The target is a mobilization protein from the Terrabacteria group.

Target sequence: MDQGRSQDNKGLENERRINHLVNLVERSTRTERHLEEHSDISSSENIEHAKQVQRERKDQIENLKNIIAYGDNNSKEKHMKNTEKRFLYAEGYLNNNAHRMDNETFKNAKEKQEHRKEQLDSYR

Starting minibinder: PTIPDVIRDLMRDVKIYVSDETDRLLLSEILEAALILIEINPTKEIEKYVVKLLEKIEKIASKVNEPIYQAFKERVAIARRIANN

The predicted pose of the binder on its target:
């Protein structure tokens, strides 16, 4: 929040990150469509390699979105507040809807909530 | 209108005008990324980055078909005006 002096450098880096984000989404989309169209004839080794590359790309996409939205330093408070909003919203959803969820979906949602809570605790 | 409203309108336009599944997925994924950015941190700084992202999507749309390209041109201009105010 106190880094107003760095606007020109931050703007140039974020423009590069936006270009990188678009390129990653393009590659991810083409690979996902390729996997969908060819999964029945490709070797399991090729499919697993492509899935690993896709997981790495999706992680990079999420990291780029976070850096653009929060920056490295200045957005810690904003990141904490956004995580808190997601935690509270999802906790309410789970409280109201757990009885209608299958076990795997519920387990995954509870794991996400545990990770969000751990992250919120680290900001305190 | 707000920049998230512009993005949601573009998501709808993509479903209407783009029949190729690869093109539809590409445009929709980038639009969703843009929506997430502005909803996480709705500041003027982020609005300008989102407009930059929308401008790159507009260039991609120009290679897809004319109706979706015209929709992007119109709506991105609205988003640019909002971000500059």
């Amino acid at each position: 929040m106190d880094q107003g002096r760095s606007q020109d450098n931050k703007g140039l880096e974020n423009e590069r990150r936006i270009n990188h984000l678009v390129n990653l989404v393009e590659r991810s989309t083409r690979t996902e469509r390729h996997l969908e169209e060819h999964s029945d004839i490709s070797s399991s080794e090729n499919i697993e390699h492509a899935k690993q590359v896709q997981r790495e790309r999706k992680d990079q996409i999420e990291n780029l979105k976070n850096i653009i939205a929060y920056g490295d330093n200045n957005s810690k408070e904003k990141h904490m507040k956004n995580t808190e909003k997601r935690f509270l919203y999802a906790e309410g959803y789970l409280n109201n809807n757990a009885h209608r969820m299958d076990n795997e979906t519920f387990k995954n949602a509870k794991e996400k909530q545990e990770h969000r809570k751990e992250q919120l605790d680290s900001y305190r | 209108p707000t920049i998230p409203d512009v993005i949601r309108d573009l998501m709808r336009d993509v479903k209407i005008y783009v029949s190729d599944e690869t093109d539809r997925l590409l445009l929709s994924e980038i639009l969703e990324a843009a929506l997430i950015l502005i909803e996480i941190n709705p500041t003027k700084e982020i609005e300008k980055y989102v407009v930059k992202l929308l401008e790159k999507i507009e260039k991609i749309a120009s290679k897809v078909n004319e109706p979706i390209y015209q929709a992007f041109k119109e709506r991105v201009a609205i988003a640019r005006r909002i971000a500059n105010n």

All structures and effects on binding described here are computed predictions, not measurements.

## I30L/Y49L/L53S

What does I30L/Y49L/L53S do to the starting design, the first parent? Predicted binding is weaker. In the parent, I30 on helix 2 meets target V25. On helix 3, L53 touches target I18, while Y49 covers target G11, N14, I18 and I68 and hydrogen-bonds to N14. Smaller side chains may leave this patch uncovered, but the mutant cannot be placed reliably.

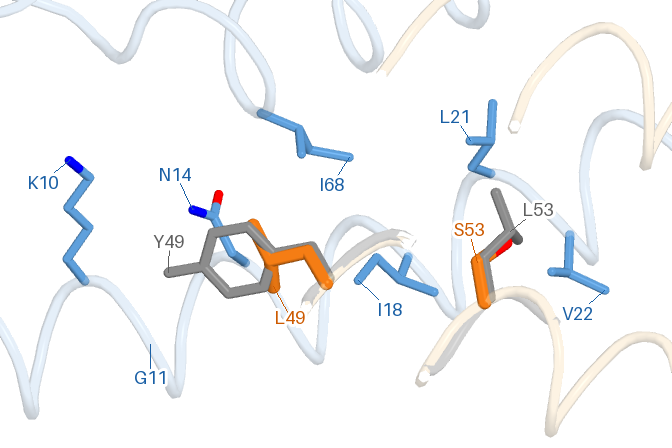
Y49L/L53S overlaid on the parent's pose near target N14, I18 and I68, with old side chains gray, new ones orange and target residues blue. Only one of the repeated predictions is pictured each time, with dashes for its possible hydrogen bonds; a bond that most other predictions lack is treated as absent in the text.

## Y49M/I60F

How does helix 3 take Y49M/I60F? The modelled interface deteriorates. Methionine lacks the ring and hydroxyl that Y49 presents near target N14, and phenylalanine adds bulk where I60 only grazes target V22 and E26. With no dependable pose, either edit could be responsible.

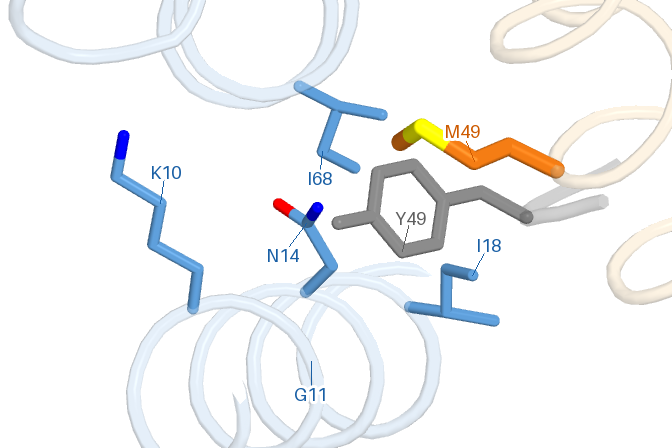
Y49M beside target G11, N14, I18 and I68.

## E21D

Does shortening an acid on helix 2, E21D, matter? Predicted binding is about the same, so the parent stays. E21 rests against target R33 and forms a salt bridge with it, whereas D21 makes no lasting contact. The bridge seems dispensable, although a new contact between binder K52 and target E15 may compensate.

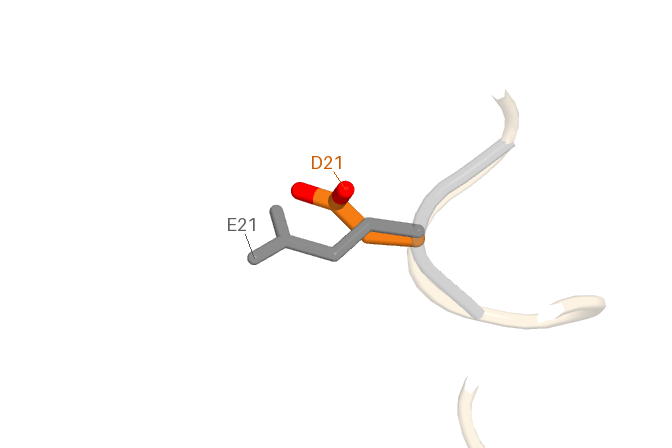
E21D, with the parent overlaid on the mutant's pose and no target residue close enough to draw.

## L37F/I40T

What follows from L37F/I40T, at the other end of helix 2? The pair is predicted to destabilize the complex. L37 nestles among target K65, I68 and A69, and I40 leans on target Y70. A rigid ring may crowd the first site and threonine may offer too little nonpolar surface at the second, though the mutant's placement is uncertain.

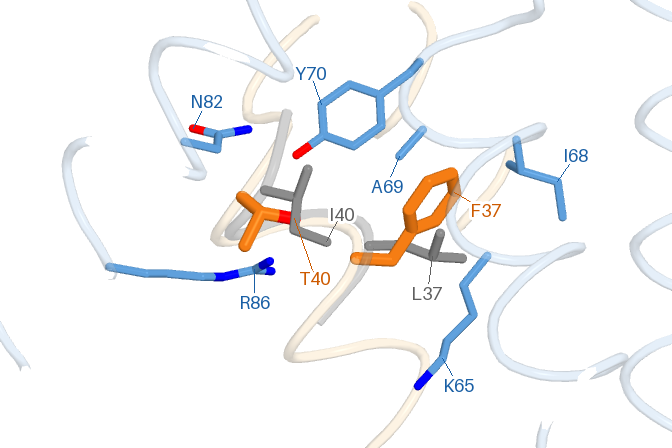
L37F/I40T overlaid on the parent's pose near target K65, I68, A69 and Y70.

## E45D/Y49H/L53R

Where does E45D/Y49H/L53R, all on helix 3, lead? The predicted effect is negative. The edits shorten the acid that pairs with target K10, shrink the ring lying over target G11 and N14, and put a charge beside nonpolar target I18. Each is a plausible cost, but no trustworthy pose emerges to show what happens.

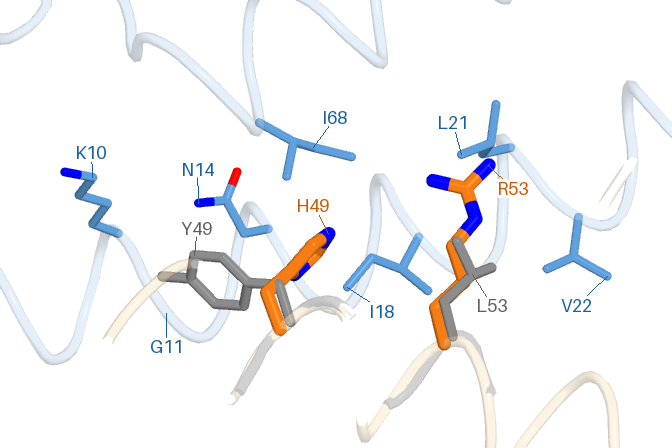
Y49H/L53R overlaid on the parent's pose near target G11, N14 and I18.

## K56N

What if K56N removes a charge from helix 3? The prediction hardly moves, and the edit is not kept. K56 hydrogen-bonds to target N19 and lies against target V22. Asparagine retains only the V22 contact, suggesting that this hydrogen bond contributes little.

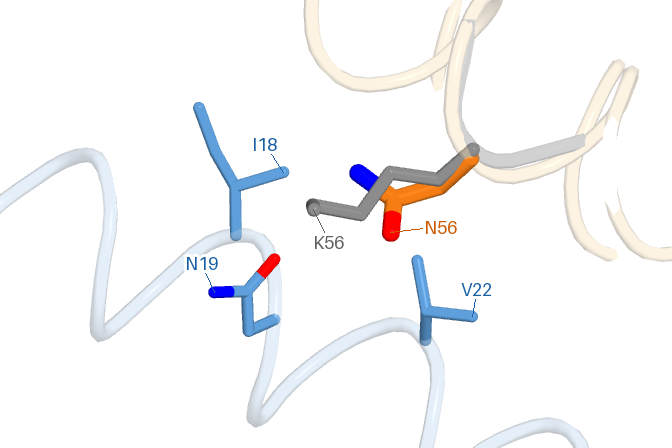
K56N beside target I18, N19 and V22.

## K52Y/I60M

How does K52Y/I60M, also on helix 3, fare? Predicted binding is stronger, and this mutant becomes the parent. K52 only brushes target I18, but Y52 lies across target E15 and I18 and hydrogen-bonds to N19, as suits a ring with a polar tip. M60 settles on target V22, which I60 scarcely reaches. Binder K56 leaves target V22, and binder R24 gains a salt bridge to target E104. The two edits' shares cannot be separated here.

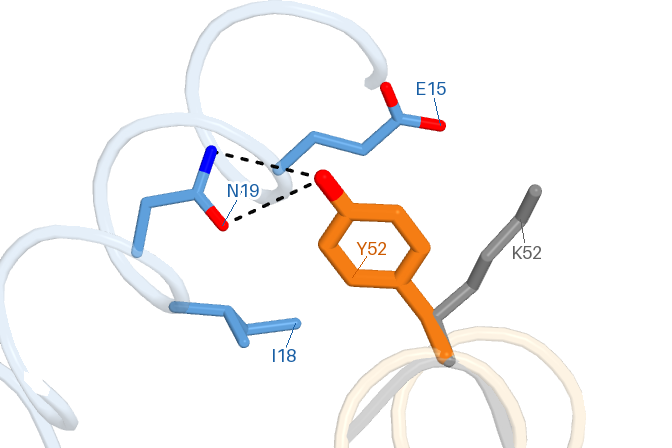
K52Y near target E15, I18 and N19, with the previous parent overlaid on the new pose.

## E39Y

Would a tyrosine on helix 2, E39Y, do likewise? The predicted effect is neutral, and the parent stands. E39 just skims target Y89, and Y39 finds no steady partner, while binder I36 loses touch with target R86. Position 39 appears too peripheral to use a ring.

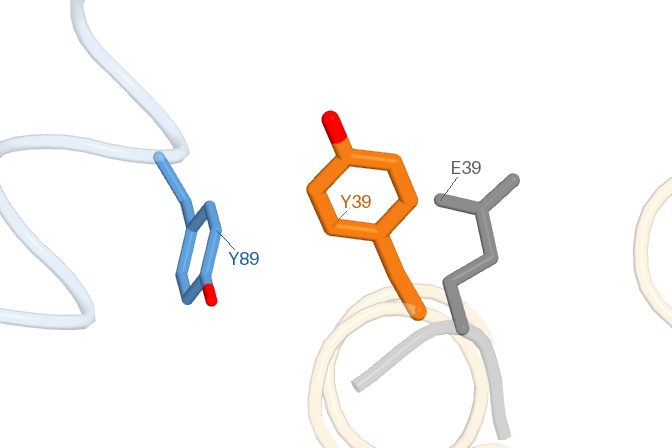
E39Y near target Y89.

## A33I

What happens when A33I enlarges a side chain midway along helix 2? The modelled interface improves, and the edit is carried forward. Alanine hardly reaches target L21 and K65, while isoleucine sits against both, probably filling a gap between the leucine and the lysine's hydrocarbon stem. The gain comes despite lost salt bridges from binder R24 and E32 to target E104 and K112, respectively.

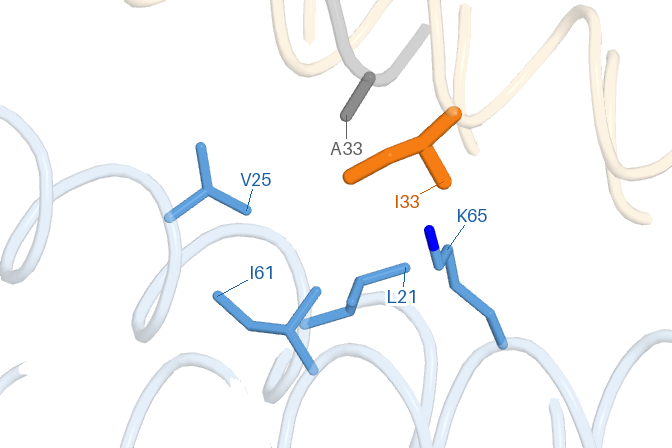
A33I among target L21, V25, I61 and K65.

## L26K

Can helix 2 carry a charge through L26K? Predicted binding is essentially unchanged, and the parent keeps leucine. L26 touches target V25 and E26; lysine lies along target E26 and T29 without forming a salt bridge. Its long stem may stand in for leucine. Elsewhere, binder E45 pairs with target K10.

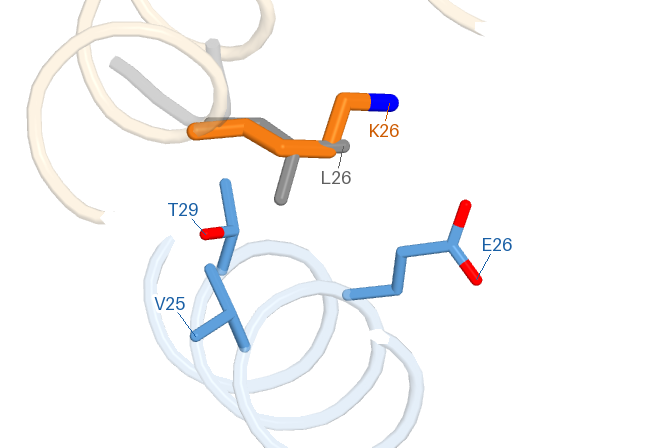
L26K beside target V25, E26 and T29.

## N41L

What about N41L, in the loop after helix 2? This edit is predicted to destabilize the complex. N41 hydrogen-bonds to the backbone of target A69, which a leucine side chain cannot do. L41 makes only glancing contact there, and binder L37 also loses target A69, so the asparagine probably anchors this end of the helix.

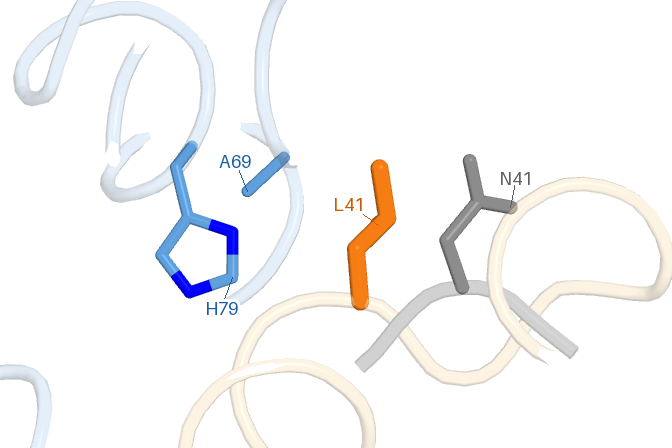
N41L near target A69 and H79.

## E21S/L53V

How do two smaller side chains, E21S/L53V, compare with the parent's? Predicted binding is far weaker. S21 trades the salt bridge and packing with target R33 for a hydrogen bond, V53 still touches target I18, and binder I30 gains target V22. These contacts do not explain so large a drop. The tolerance of E21D casts some suspicion on L53V, but neither edit is tested alone.

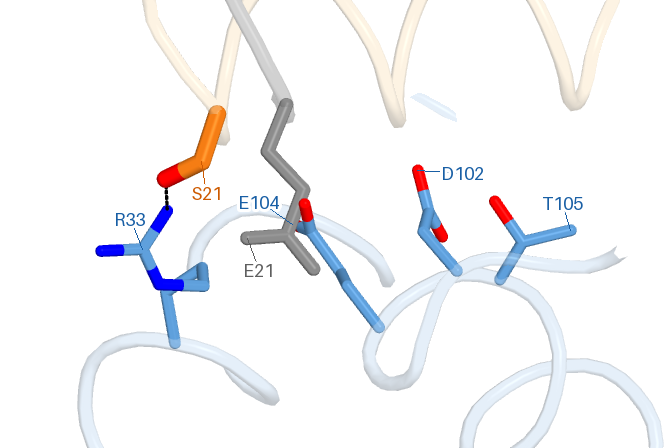
E21S near target R33, D102, E104 and T105.

## P67E

Does P67E, on helix 4, make a difference? The modelled interface is about as good as before, and the edit is left behind. Neither proline nor glutamate holds a target contact, which likely explains why. Binder E45 again bridges to target K10, without evident benefit.

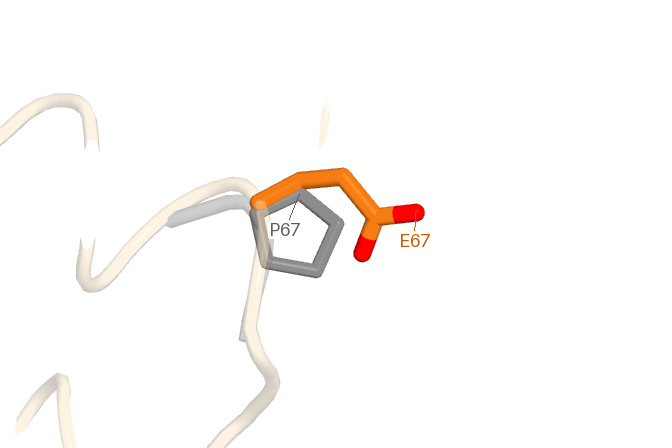
P67E, with no target residue near enough to show.

## L26K/I46M

What does the combination L26K/I46M bring? Predicted binding stays level, so the parent remains. K26 keeps target E26 but not V25, and position 46 on helix 3 switches from target A69 to I68. Binder Y49 loses target I68 as binder T22 gains target T29, which looks like an even exchange.

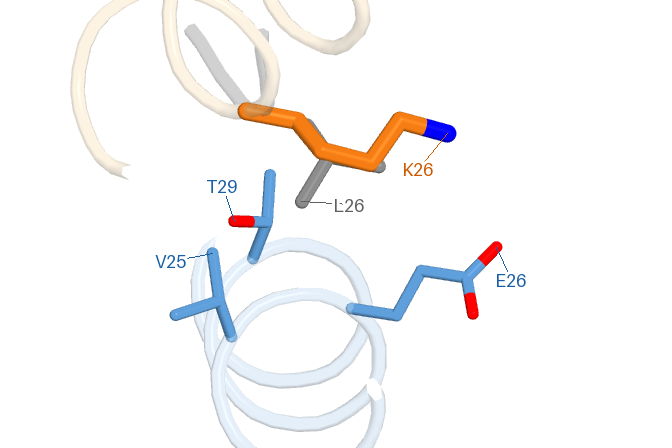
L26K in the double mutant, near target V25, E26 and T29.

## E21D/I46W

And if position 46 takes tryptophan, in E21D/I46W? The modelled interface deteriorates sharply. D21 lets go of target R33. W46 reaches target N14 and I68, but binder Y49 loses target I18 and I68, and binder L37 loses target K65. Since E21D alone is neutral in an earlier parent, the likelier cause is the bulky ring displacing its neighbors.

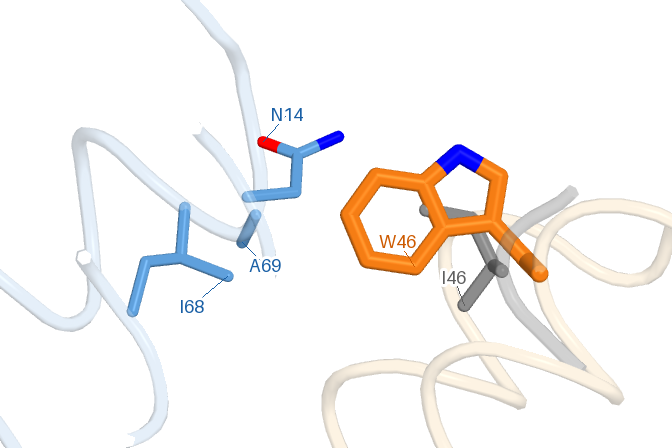
I46W among target N14, I68 and A69.

## K15E/Y52S

Which way does K15E/Y52S move the design? The predicted effect is negative. Position 15, on helix 1, has no stable target contact with either residue. S52 hydrogen-bonds to target E15 but gives up tyrosine's packing across target E15, I18 and N19 and its bond to N19. Binder K56 picks up contacts on that patch, apparently without making up for the ring.

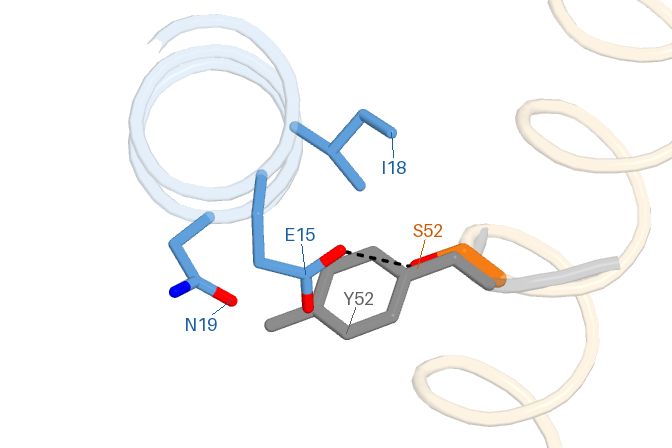
Y52S beside target E15, I18 and N19.

## E29R

What comes of reversing a charge on helix 2 with E29R? The edit is predicted to stabilize the complex and joins the parent. E29 rests on target V25, whereas R29 hydrogen-bonds to target T29 and forms a salt bridge with target E32. Arginine's reach and positive charge seem well matched to that acid.

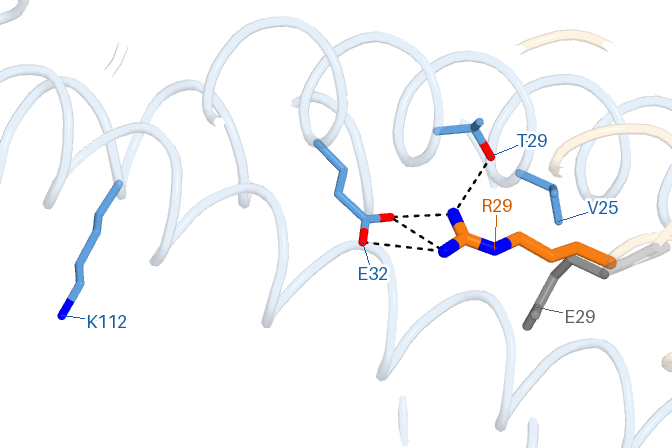
E29R near target V25, T29, E32 and K112.

## I36F/I46M/M60I

How does I36F/I46M/M60I, spanning helices 2 and 3, turn out? The predicted effect is positive, and all three edits are kept. F36 lies against target K65, which I36 only grazes and binder L37 now releases. M46 takes target I68 in place of A69, and the restored I60 has little contact with target V22. A ring against the lysine's stem is a plausible source of the gain, but no mutant isolates it.

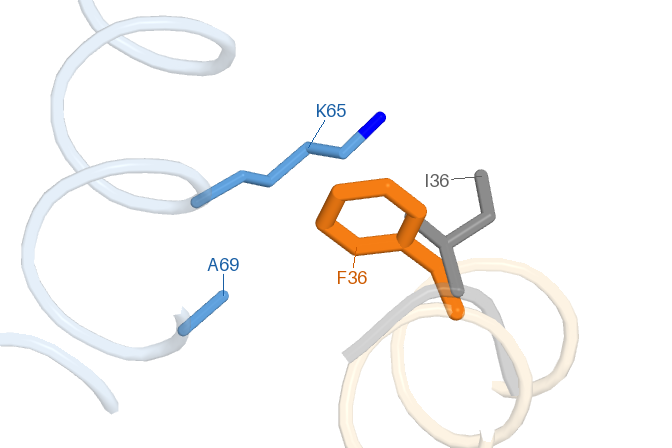
I36F beside target K65 and A69.

## E21I/I30V/L37R

How does helix 2 respond to E21I/I30V/L37R? Predicted binding is much weaker. The edits remove the acid paired with target R33, trim a side chain touching target V22 and V25, and place a charge where L37 meets target I68 and A69. Burying arginine there could be costly, but without a reliable pose the cause remains open.

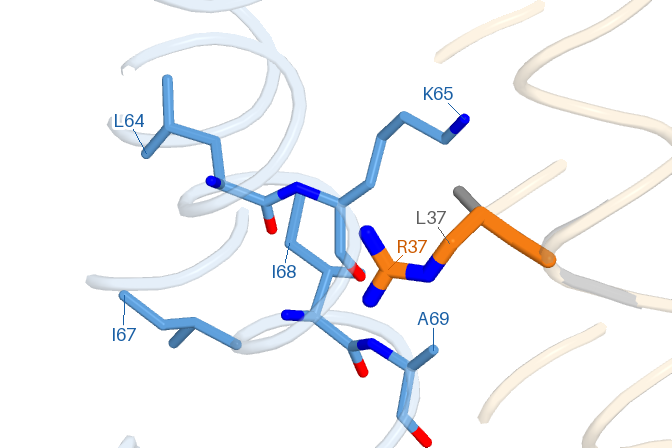
L37R overlaid on the parent's pose near target K65, I68 and A69.

## The resulting design

The best design is the parent produced by I36F/I46M/M60I. It differs from the start by E29R/A33I/I36F/I46M/K52Y, its predicted binding is far stronger, and its interface is modelled with confidence.

Final sequence: PTIPDVIRDLMRDVKIYVSDETDRLLLSRILEIALFLIEINPTKEMEKYVVYLLEKIEKIASKVNEPIYQAFKERVAIARRIANN

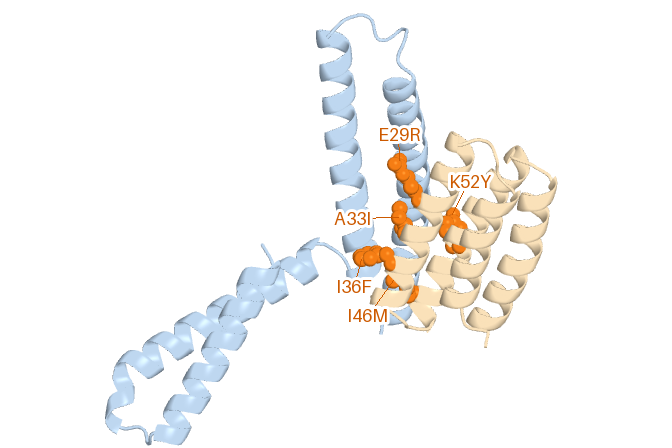
The whole complex, with the target pale blue, the binder pale orange and side chains that differ from the start as orange spheres.

The predictions favor a largely nonpolar face on binder helices 2 and 3. Aliphatic I30, I33, L37 and L53 cover target I18, L21, V22, V25, I68 and A69, with I40 on target Y70 and flexible M46 on target I68. Aromatic rings flank them: F36 on target K65, Y49 on target G11 and N14, and Y52 across target E15, I18 and N19. Polar anchors complete the face, with R29 reaching target T29 and E32, N41 holding the backbone of target A69, and E21 and T22 meeting target R33.

Binder positions 26, 39, 56 and 67 tolerate the substitutions tried. The predictions disfavor leucine at 41 and, on the evidence of combined edits only, smaller residues at 49, 52 or 53, tryptophan at 46, arginine at 37 or 53, and phenylalanine at 37.